Editing an antibody Fv against a Bacteroides gp53-like domain-containing protein

The starting design is an antibody Fv that sits across strands and loops of its target, a gp53-like domain-containing protein from Bacteroides.

Target sequence, possibly a single domain: SSLGTKAAQIKEQNLGQNGYRKYEDGLLIQWGYMSPNSMNSTTGEQNVFLSTSFYNDTYTVITTVISSHTLPIVKEIVKKYTSYFITKSIQYGTIAGESYGWFAIDKWKL

Starting design: VH: QVQLKESGPGLVAPSQSLSITCTVSGFSLTRYAVHWVRQPPGKGLEWLGVIDNNGDTDYNSALMSRLSINRDNSKSQVFLKLNSLQTDDTAIYYCARFTPLRNRQEHYWGQGTLVTVSA VL: DIQMTQSPASLSASVGETVTITCRASENIFNYLAWYQHKQGKSPQLLVYNAKNLAEGVPSRFSGSGSGTQFSLKINSLQPEDFGSYYCQHYYKWPLTFGGGTKLEIK

Folding the sequences together gives this model.
């Protein structure tokens, strides 16, 4: 089918540590690494700016914390926008700063 | 392609309400936030507020008691309302789309509309 | 709200001179700072984003520097078209705020 043929073509990409791959059929995947250096120490919130915009704010974000601590740390997704999302760092209801990876997937066009 | 255009009343009396319409094209209000900024004569730019893609608003704390922002997605319009006008509300009013990204910025401004608050 | 303090408020300079405008944020905004040029009768034009990156089409005589709470815009070898007002703006979080502006006039 024509969809299957177009799905293999890459429109644009950057394969760096904070990168993305945009496909001609509209699929967009993005990923990155965040340190707590830009985390608000009062709220635990941190802006994560995307390399390129998704079509809207329906994209899925997955975060993974890189920690040696015995207690779990959660990076909650507070809000999503087309060009960035906001995380909040939580450990038992308190603010905790840890580095994390993130991955996001959806479309850049319909 | 992305365009924003403000339409306002020009002259308004003190104590009345100001209503300005921002008509957008080249993008959907359900995808991008729209911001309002004004510049009083001889003064700097002042951010007024924002309505995001979900319709949620945030306002300049100094003005929030008098200010509201609404939209009509089907007409591609965003509305600014400022109550209890004073002469120092005289300004050029802009609507804008600010789209910050990690390594680039997509900033679009309307041409602005002058509103004079005078008896 | 994050307050942006910009100096000087006005500046007179001759064509060919180099000028520097500064901007201080009331709290850490990291590198989420933009510089705008605003000429009377026109909408603001983006010059610099992320504190140091020139927007497309902006001449290399403009440069931005700084991070955290202190930032500068430098204009080398002023040209006649550079006269007007300049503003810093943070975009770290809402509400966005602008510096008070710098009016750059021909001496």
């Amino acid at each position: 089918s024509s969809l299957g043929t177009k799905a293999a073509q890459i429109k644009e990409q950057n394969l760096g540590q904070n990168g993305y791959r945009k496909y001609e059929d509209g699929l967009l995947i993005q990923w990155g690494y965040m340190s707590p250096n830009s985390m608000n120490s009062t709220t635990g919130e941190q802006n994560v700016f995307l390399s390129t915009s998704f079509y809207n704010d329906t994209y899925t974000v997955i975060t993974t914390v890189i920690s040696s601590h015995t207690l779990p740390i959660v990076k909650e997704i507070v809000k999503k926008y087309t060009s960035y999302f906001i995380t909040k760092s939580i450990q038992y209801g308190t603010i905790a700063g840890e580095s994390y990876g993130w991955f996001a997937i959806d479309k850049w066009k319909l | 392609q992305v365009q924003l255009k403000e339409s306002g009343p020009g002259l308004v009396a003190p104590s009345q309400s100001l209503s300005i319409t921002c008509t957008v094209s080249g993008f959907s209000l359900t995808r991008y936030a729209v911001h309002w900024v004004r510049q009083p004569p001889g003064k700097g730019l002042e951010w007024l507020g924002v309505i995001d893609n979900n319709g949620d608003t945030d306002y300049n704390s100094a003005l929030m008691s008098r200010l509201s922002i609404n939209r009509d997605n089907s007409k591609s319009q965003v509305f600014l309302k400022l109550n209890s006008l004073q002469t120092d509300d005289t300004a050029i009013y802009y609507c804008a789309r600010f789209t910050p990204l990690r390594n680039r910025q997509e900033h679009y401004w309307g041409q602005g509309t002058l509103v004079t608050v005078s008896a | 709200d994050i307050q942006m303090t910009q100096s000087p408020a006005s500046l007179s300079a001759s064509v060919g001179e180099t000028v520097t405008i500064t901007c201080r944020a009331s709290e850490n905004i990291f590198n989420y700072l933009a510089w705008y040029q605003h000429k009377q009768g026109k909408s603001p034009q983006l010059l610099v984003y992320n504190a140091k990156n020139l927007a497309e089409g902006v001449p290399s005589r403009f440069s931005g520097s700084g991070s955290g709470t202190q930032f500068s815009l430098k204009i080398n070898s002023l040209q006649p078209e550079d006269f007007g007002s300049y503003y810093c703006q943070h975009y770290y979080k809402w509400p966005l705020t602008f510096g008070g502006g710098t009016k750059l006039e021909i001496k």

All structures and binding outcomes here are computed predictions, not measurements. HC and LC denote the binder's heavy and light chains, numbered sequentially rather than by an antibody scheme.

In CDR-H3, HC Pro100, Leu101 and Arg102 cover a patch around target Phe49, Leu50 and Ser83. In CDR-H2, HC Asp52 and Asp56 form salt bridges with target Lys79, while HC Asn53 and Asn54 hydrogen-bond to target Asp57. HC Arg31 meets target Tyr55, and the LC loops reach target Asn37, Ser38, Asn47, Phe49 and Tyr81. Each mutant is made from, and compared with, the best design so far, the incumbent.

1. The mutant with HC p.Pro100Thr and HC p.Arg102Tyr is predicted to bind far less strongly than the incumbent. HC Pro100 rests on target Phe49 and Tyr84, while HC Arg102 lies against target Asn18 and Phe49 and pairs backbones with Leu50. The mutant cannot be placed reliably. A change in CDR-H3 shape is plausible, but the edits cannot be separated.

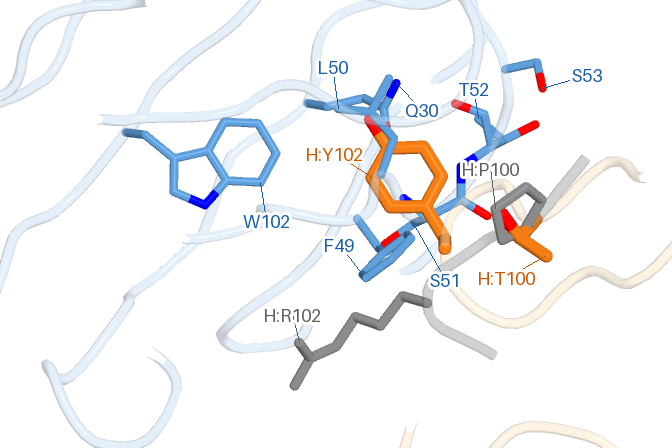
HC p.Pro100Thr and p.Arg102Tyr are overlaid on the earlier pose, with old side chains gray, new ones orange, and target residues, including Phe49 and Leu50, blue. Only one of the repeated predictions is pictured each time, with dashes for its possible hydrogen bonds; the text follows the consensus of the predictions, so the two can differ.

2. The HC p.Arg31Asp edit seems to hurt predicted binding. This CDR-H1 arginine leans on target Tyr55 and hydrogen-bonds to its backbone. Aspartate, short and negative, may be unable to do either, although the mutant's pose is too uncertain to show this.

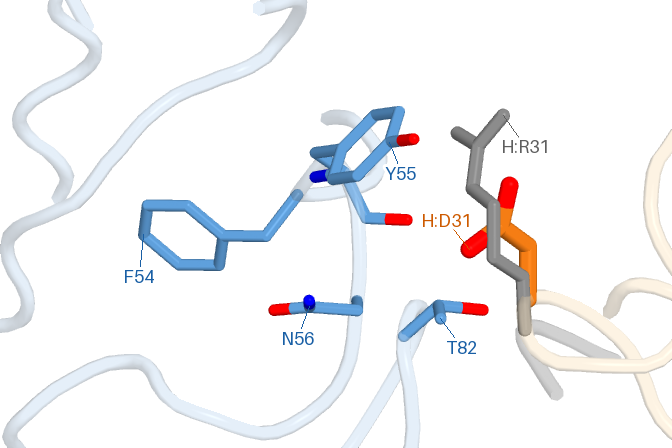
HC p.Arg31Asp is shown with target Phe54, Tyr55, Asn56 and Thr82.

3. Carrying HC p.Thr99Asn, the binder is greatly impaired in modelled binding. The threonine only grazes target Ser53 and Ser83, and the mutant has no dependable pose. Such light contacts do not explain the loss; the branched threonine might help shape CDR-H3.

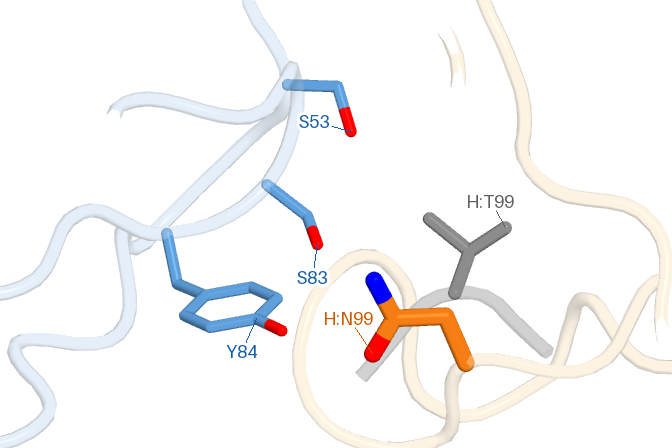
HC p.Thr99Asn is overlaid on the earlier pose beside target Ser53, Ser83 and Tyr84.

4. The computed effect of HC p.Asn54Leu on binding is detrimental. The asparagine hydrogen-bonds to target Asp57, and the mutant's placement is uncertain. Leucine is similar in size but has no side-chain donor, so it probably makes a poor neighbour for the carboxylate.

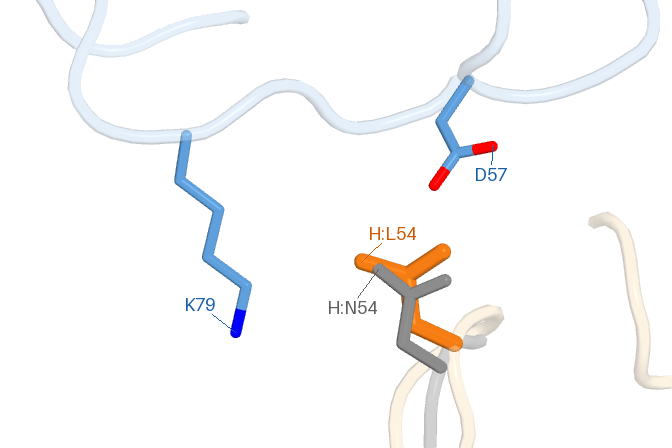
HC p.Asn54Leu is shown with target Asp57 and Lys79.

5. The sequence containing LC p.Tyr92Leu and LC p.Trp94Phe is predicted to bind more tightly. In CDR-L3, LC Leu92 keeps the hydrogen bond to target Asn47, which comes from the binder's backbone and needs no ring. LC Trp94 rests on target Tyr81, whereas the smaller phenylalanine has no persistent contact. These contacts do not explain the gain, and neither edit is isolated. Both enter the incumbent.

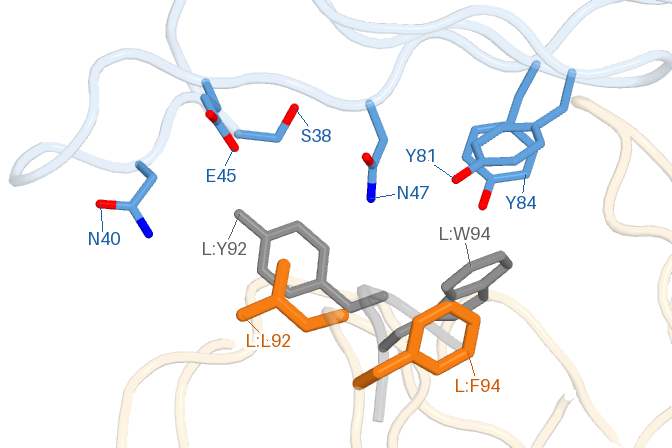
LC p.Tyr92Leu and p.Trp94Phe are shown with target residues including Asn47, Tyr81 and Tyr84.

6. With HC p.Asp56Arg and HC p.Arg102Tyr, the mutant is expected to bind far less strongly than the incumbent. The first edit puts a positive charge where aspartate pairs with target Lys79, which may cause repulsion. The second again replaces the arginine lying along target Asn18 and Phe49. No reliable pose emerges, and either edit could be responsible.

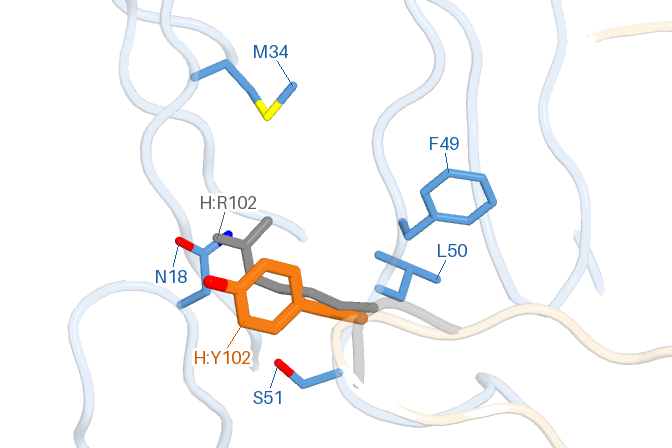
HC p.Arg102Tyr is shown near target Asn18, Phe49 and Leu50.

7. The HC p.Leu101Pro edit seems to hurt modelled binding badly. The leucine nestles against target Leu50, Thr52 and Ser83; the mutant's contacts cannot be assigned. Proline offers less reach and restricts the backbone, so it may cost both packing and loop shape.

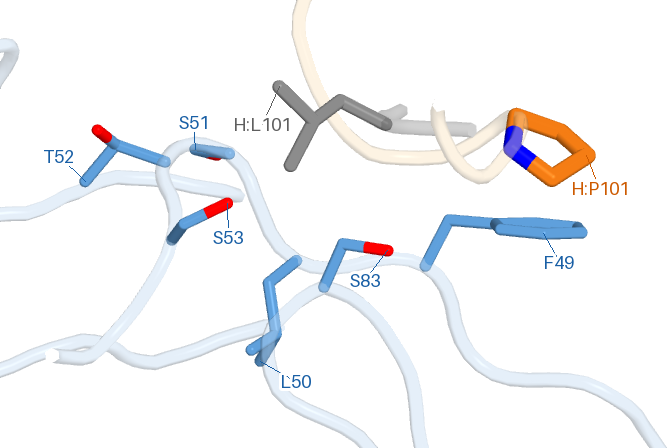
HC p.Leu101Pro is overlaid on the earlier pose near target Leu50, Thr52 and Ser83.

8. Carrying HC p.Arg31Leu and LC p.Phe30Trp, the binder is severely impaired in predicted binding. In the incumbent, HC Arg31 engages target Tyr55 and bonds through its backbone to target Thr82, while LC Phe30 lies on target Asn37 and Ser38. Leucine lacks a polar tip and tryptophan may be too bulky, but with two edits and no trustworthy pose, the cause stays open.

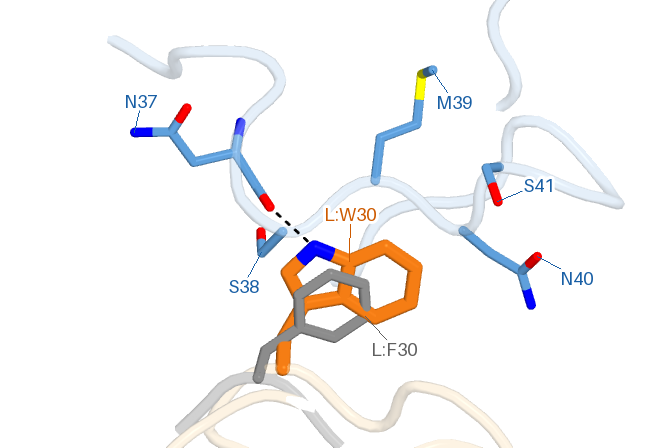
LC p.Phe30Trp is shown with target Asn37 through Ser41.

9. The joint effect of HC p.Pro100Lys, LC p.Leu92Tyr and LC p.Phe94Asp on computed binding is strongly detrimental. HC Lys100 still touches target Phe49 and keeps its backbone bond to target Ser83, but loses proline's packing against target Tyr84. HC Arg104 also loses a hydrogen bond to the backbone of target Ser51. LC Tyr92 retains the bond to target Asn47, and LC position 94 still lacks a steady partner. The lost contacts suggest a disturbed CDR-H3, without ruling out the LC edits.

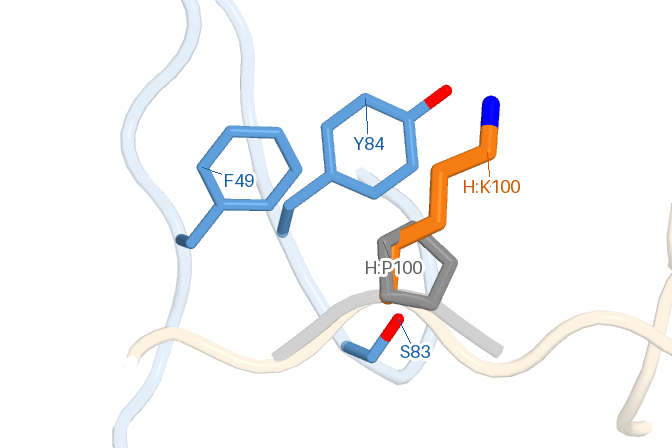
HC p.Pro100Lys is shown with target Phe49, Ser83 and Tyr84.

10. The mutant combining HC p.Pro100Arg, HC p.Arg102Ser and LC p.Phe30Val is predicted to bind far less strongly than the incumbent. Two side chains on target Phe49 change at once, along with the ring on target Asn37 and Ser38. The resulting pose is unreliable. Lost packing is a reasonable guess, attributable to no single edit.

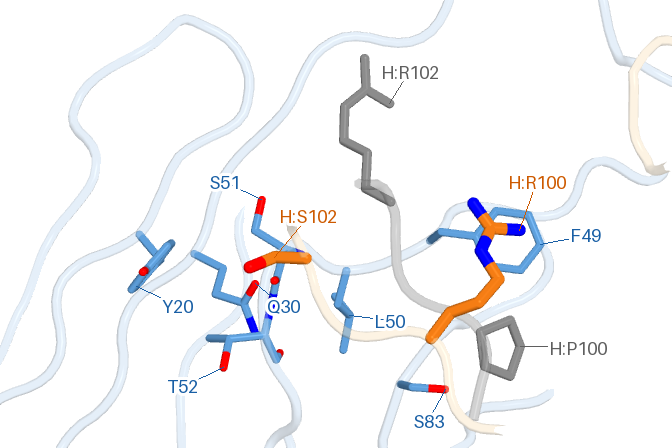
HC p.Pro100Arg and p.Arg102Ser are overlaid on the earlier pose near target Phe49, Leu50 and Ser83.

11. The LC p.Tyr32Phe edit seems to hurt predicted binding. This CDR-L1 tyrosine touches target Asn47 and Phe49. Phenylalanine keeps both and adds target Ser38, while LC Phe30 gains target Asn40. The contacts do not explain the decline: touching more of the target need not help.

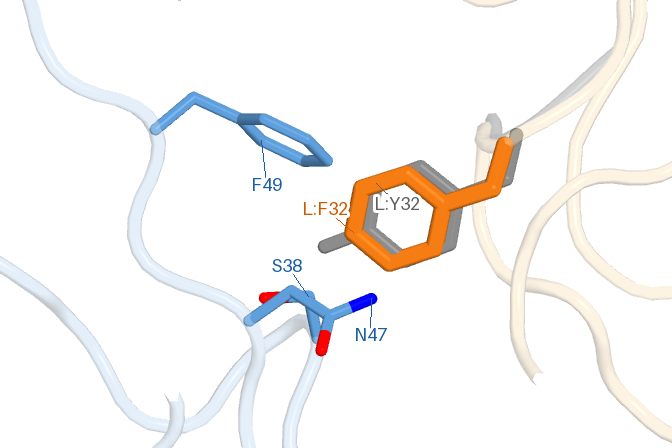
LC p.Tyr32Phe is shown with target Ser38, Asn47 and Phe49.

12. Carrying LC p.Phe30Lys, the binder is greatly impaired in modelled binding. A flexible, charged chain replaces the ring on target Asn37 and Ser38, and no dependable pose remains. This lone edit suggests that the target loop, though polar, prefers a flat surface to lie against.

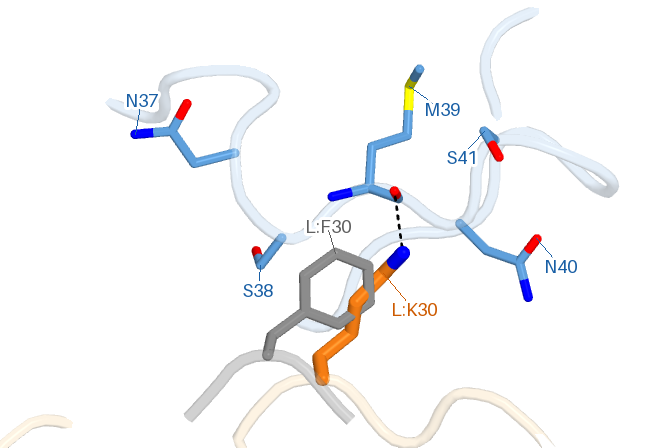
LC p.Phe30Lys is shown with target Asn37 through Ser41.

13. The predicted effect of HC p.Arg31Gln on binding is favorable. Like arginine, glutamine rests on target Tyr55, hydrogen-bonds to its backbone, and bonds through its own backbone to target Thr82. The unchanged contacts leave the gain unexplained, though a shorter, neutral donor may make them at less cost. The edit joins the incumbent.

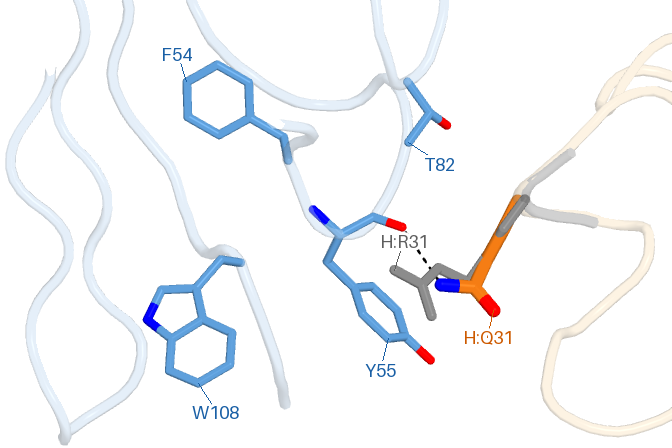
HC p.Arg31Gln is shown with target Phe54, Tyr55, Thr82 and Trp108.

14. The sequence containing HC p.Thr30Asn, HC p.Gln105Phe and LC p.Tyr32Ile is computed to bind more tightly. HC Asn30 brushes target Asn56, where threonine has no lasting contact. HC position 105 has no steady target partner before or after. LC Ile32 preserves packing on target Phe49, so that contact needs no aromatic ring. Credit cannot be divided, and all three edits are carried forward.

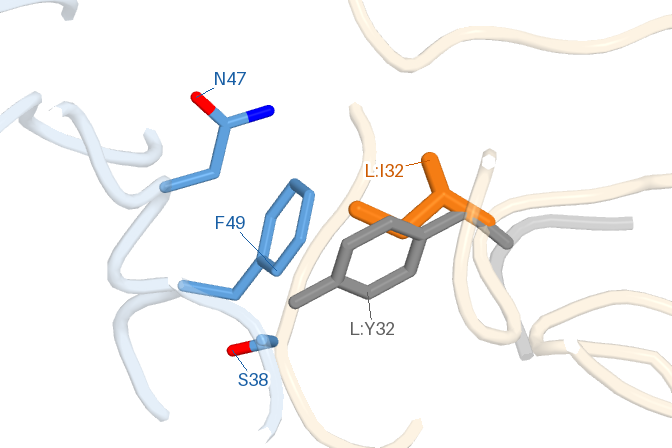
LC p.Tyr32Ile is shown with target Ser38, Asn47 and Phe49.

15. With HC p.Gln31Arg and HC p.Asn53Ser, the mutant is expected to bind less strongly than the incumbent. The restored arginine still contacts target Tyr55 and Thr82, but here lacks the bond to the Tyr55 backbone. The short serine only skims target Asp57, losing asparagine's hydrogen bond. Either loss may contribute, and the incumbent stays.

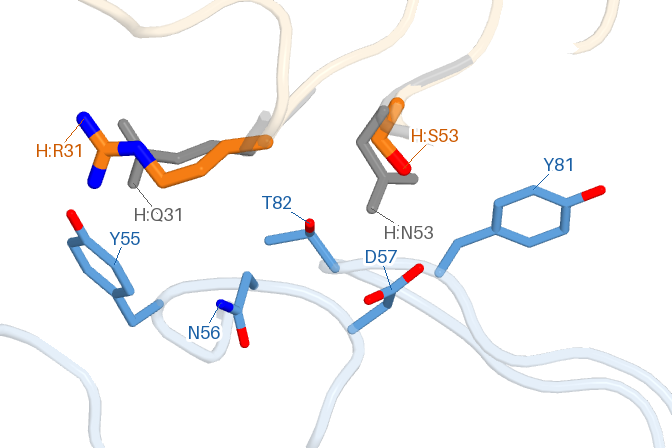
HC p.Gln31Arg and p.Asn53Ser are shown near target Tyr55, Asp57 and Thr82.

The best design is mutant 14, predicted to bind far better than the start. It carries HC p.Thr30Asn, p.Arg31Gln and p.Gln105Phe, with LC p.Tyr32Ile, p.Tyr92Leu and p.Trp94Phe.

Final design: VH: QVQLKESGPGLVAPSQSLSITCTVSGFSLNQYAVHWVRQPPGKGLEWLGVIDNNGDTDYNSALMSRLSINRDNSKSQVFLKLNSLQTDDTAIYYCARFTPLRNRFEHYWGQGTLVTVSA VL: DIQMTQSPASLSASVGETVTITCRASENIFNILAWYQHKQGKSPQLLVYNAKNLAEGVPSRFSGSGSGTQFSLKINSLQPEDFGSYYCQHYLKFPLTFGGGTKLEIK

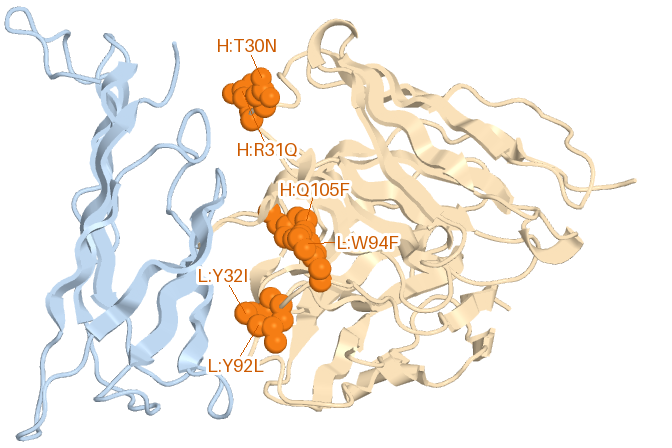
The final complex is shown with the target pale blue, the binder pale orange, and side chains that differ from the start as orange spheres.

For this target, the predictions favor keeping HC Thr99, Pro100, Leu101 and Arg102 together, with HC Arg104 hydrogen-bonding to target Ser51 and Thr52. Target Phe49 is a packing centre, met by HC Pro100 and Arg102 and by LC Ile32 and Tyr91. Around it, they favor phenylalanine at LC 30 against target Asn37 through Met39, glutamine at HC 31 against target Tyr55, and a backbone bond from LC 92 to target Asn47. CDR-H2 supplies the polar match, with aspartates at HC 52 and 56 for target Lys79 and asparagines at HC 53 and 54 for target Asp57.

Single edits argue against aspartate at HC 31, leucine at HC 54, asparagine at HC 99, proline at HC 101, lysine at LC 30 and phenylalanine at LC 32. Replacing HC Asn53, Asp56, Pro100 or Arg102 also looks unfavorable, though that evidence comes only from combined edits. The predicted gains come from changes around the central CDR-H3 contacts that leave those contacts and the CDR-H2 pairings in place.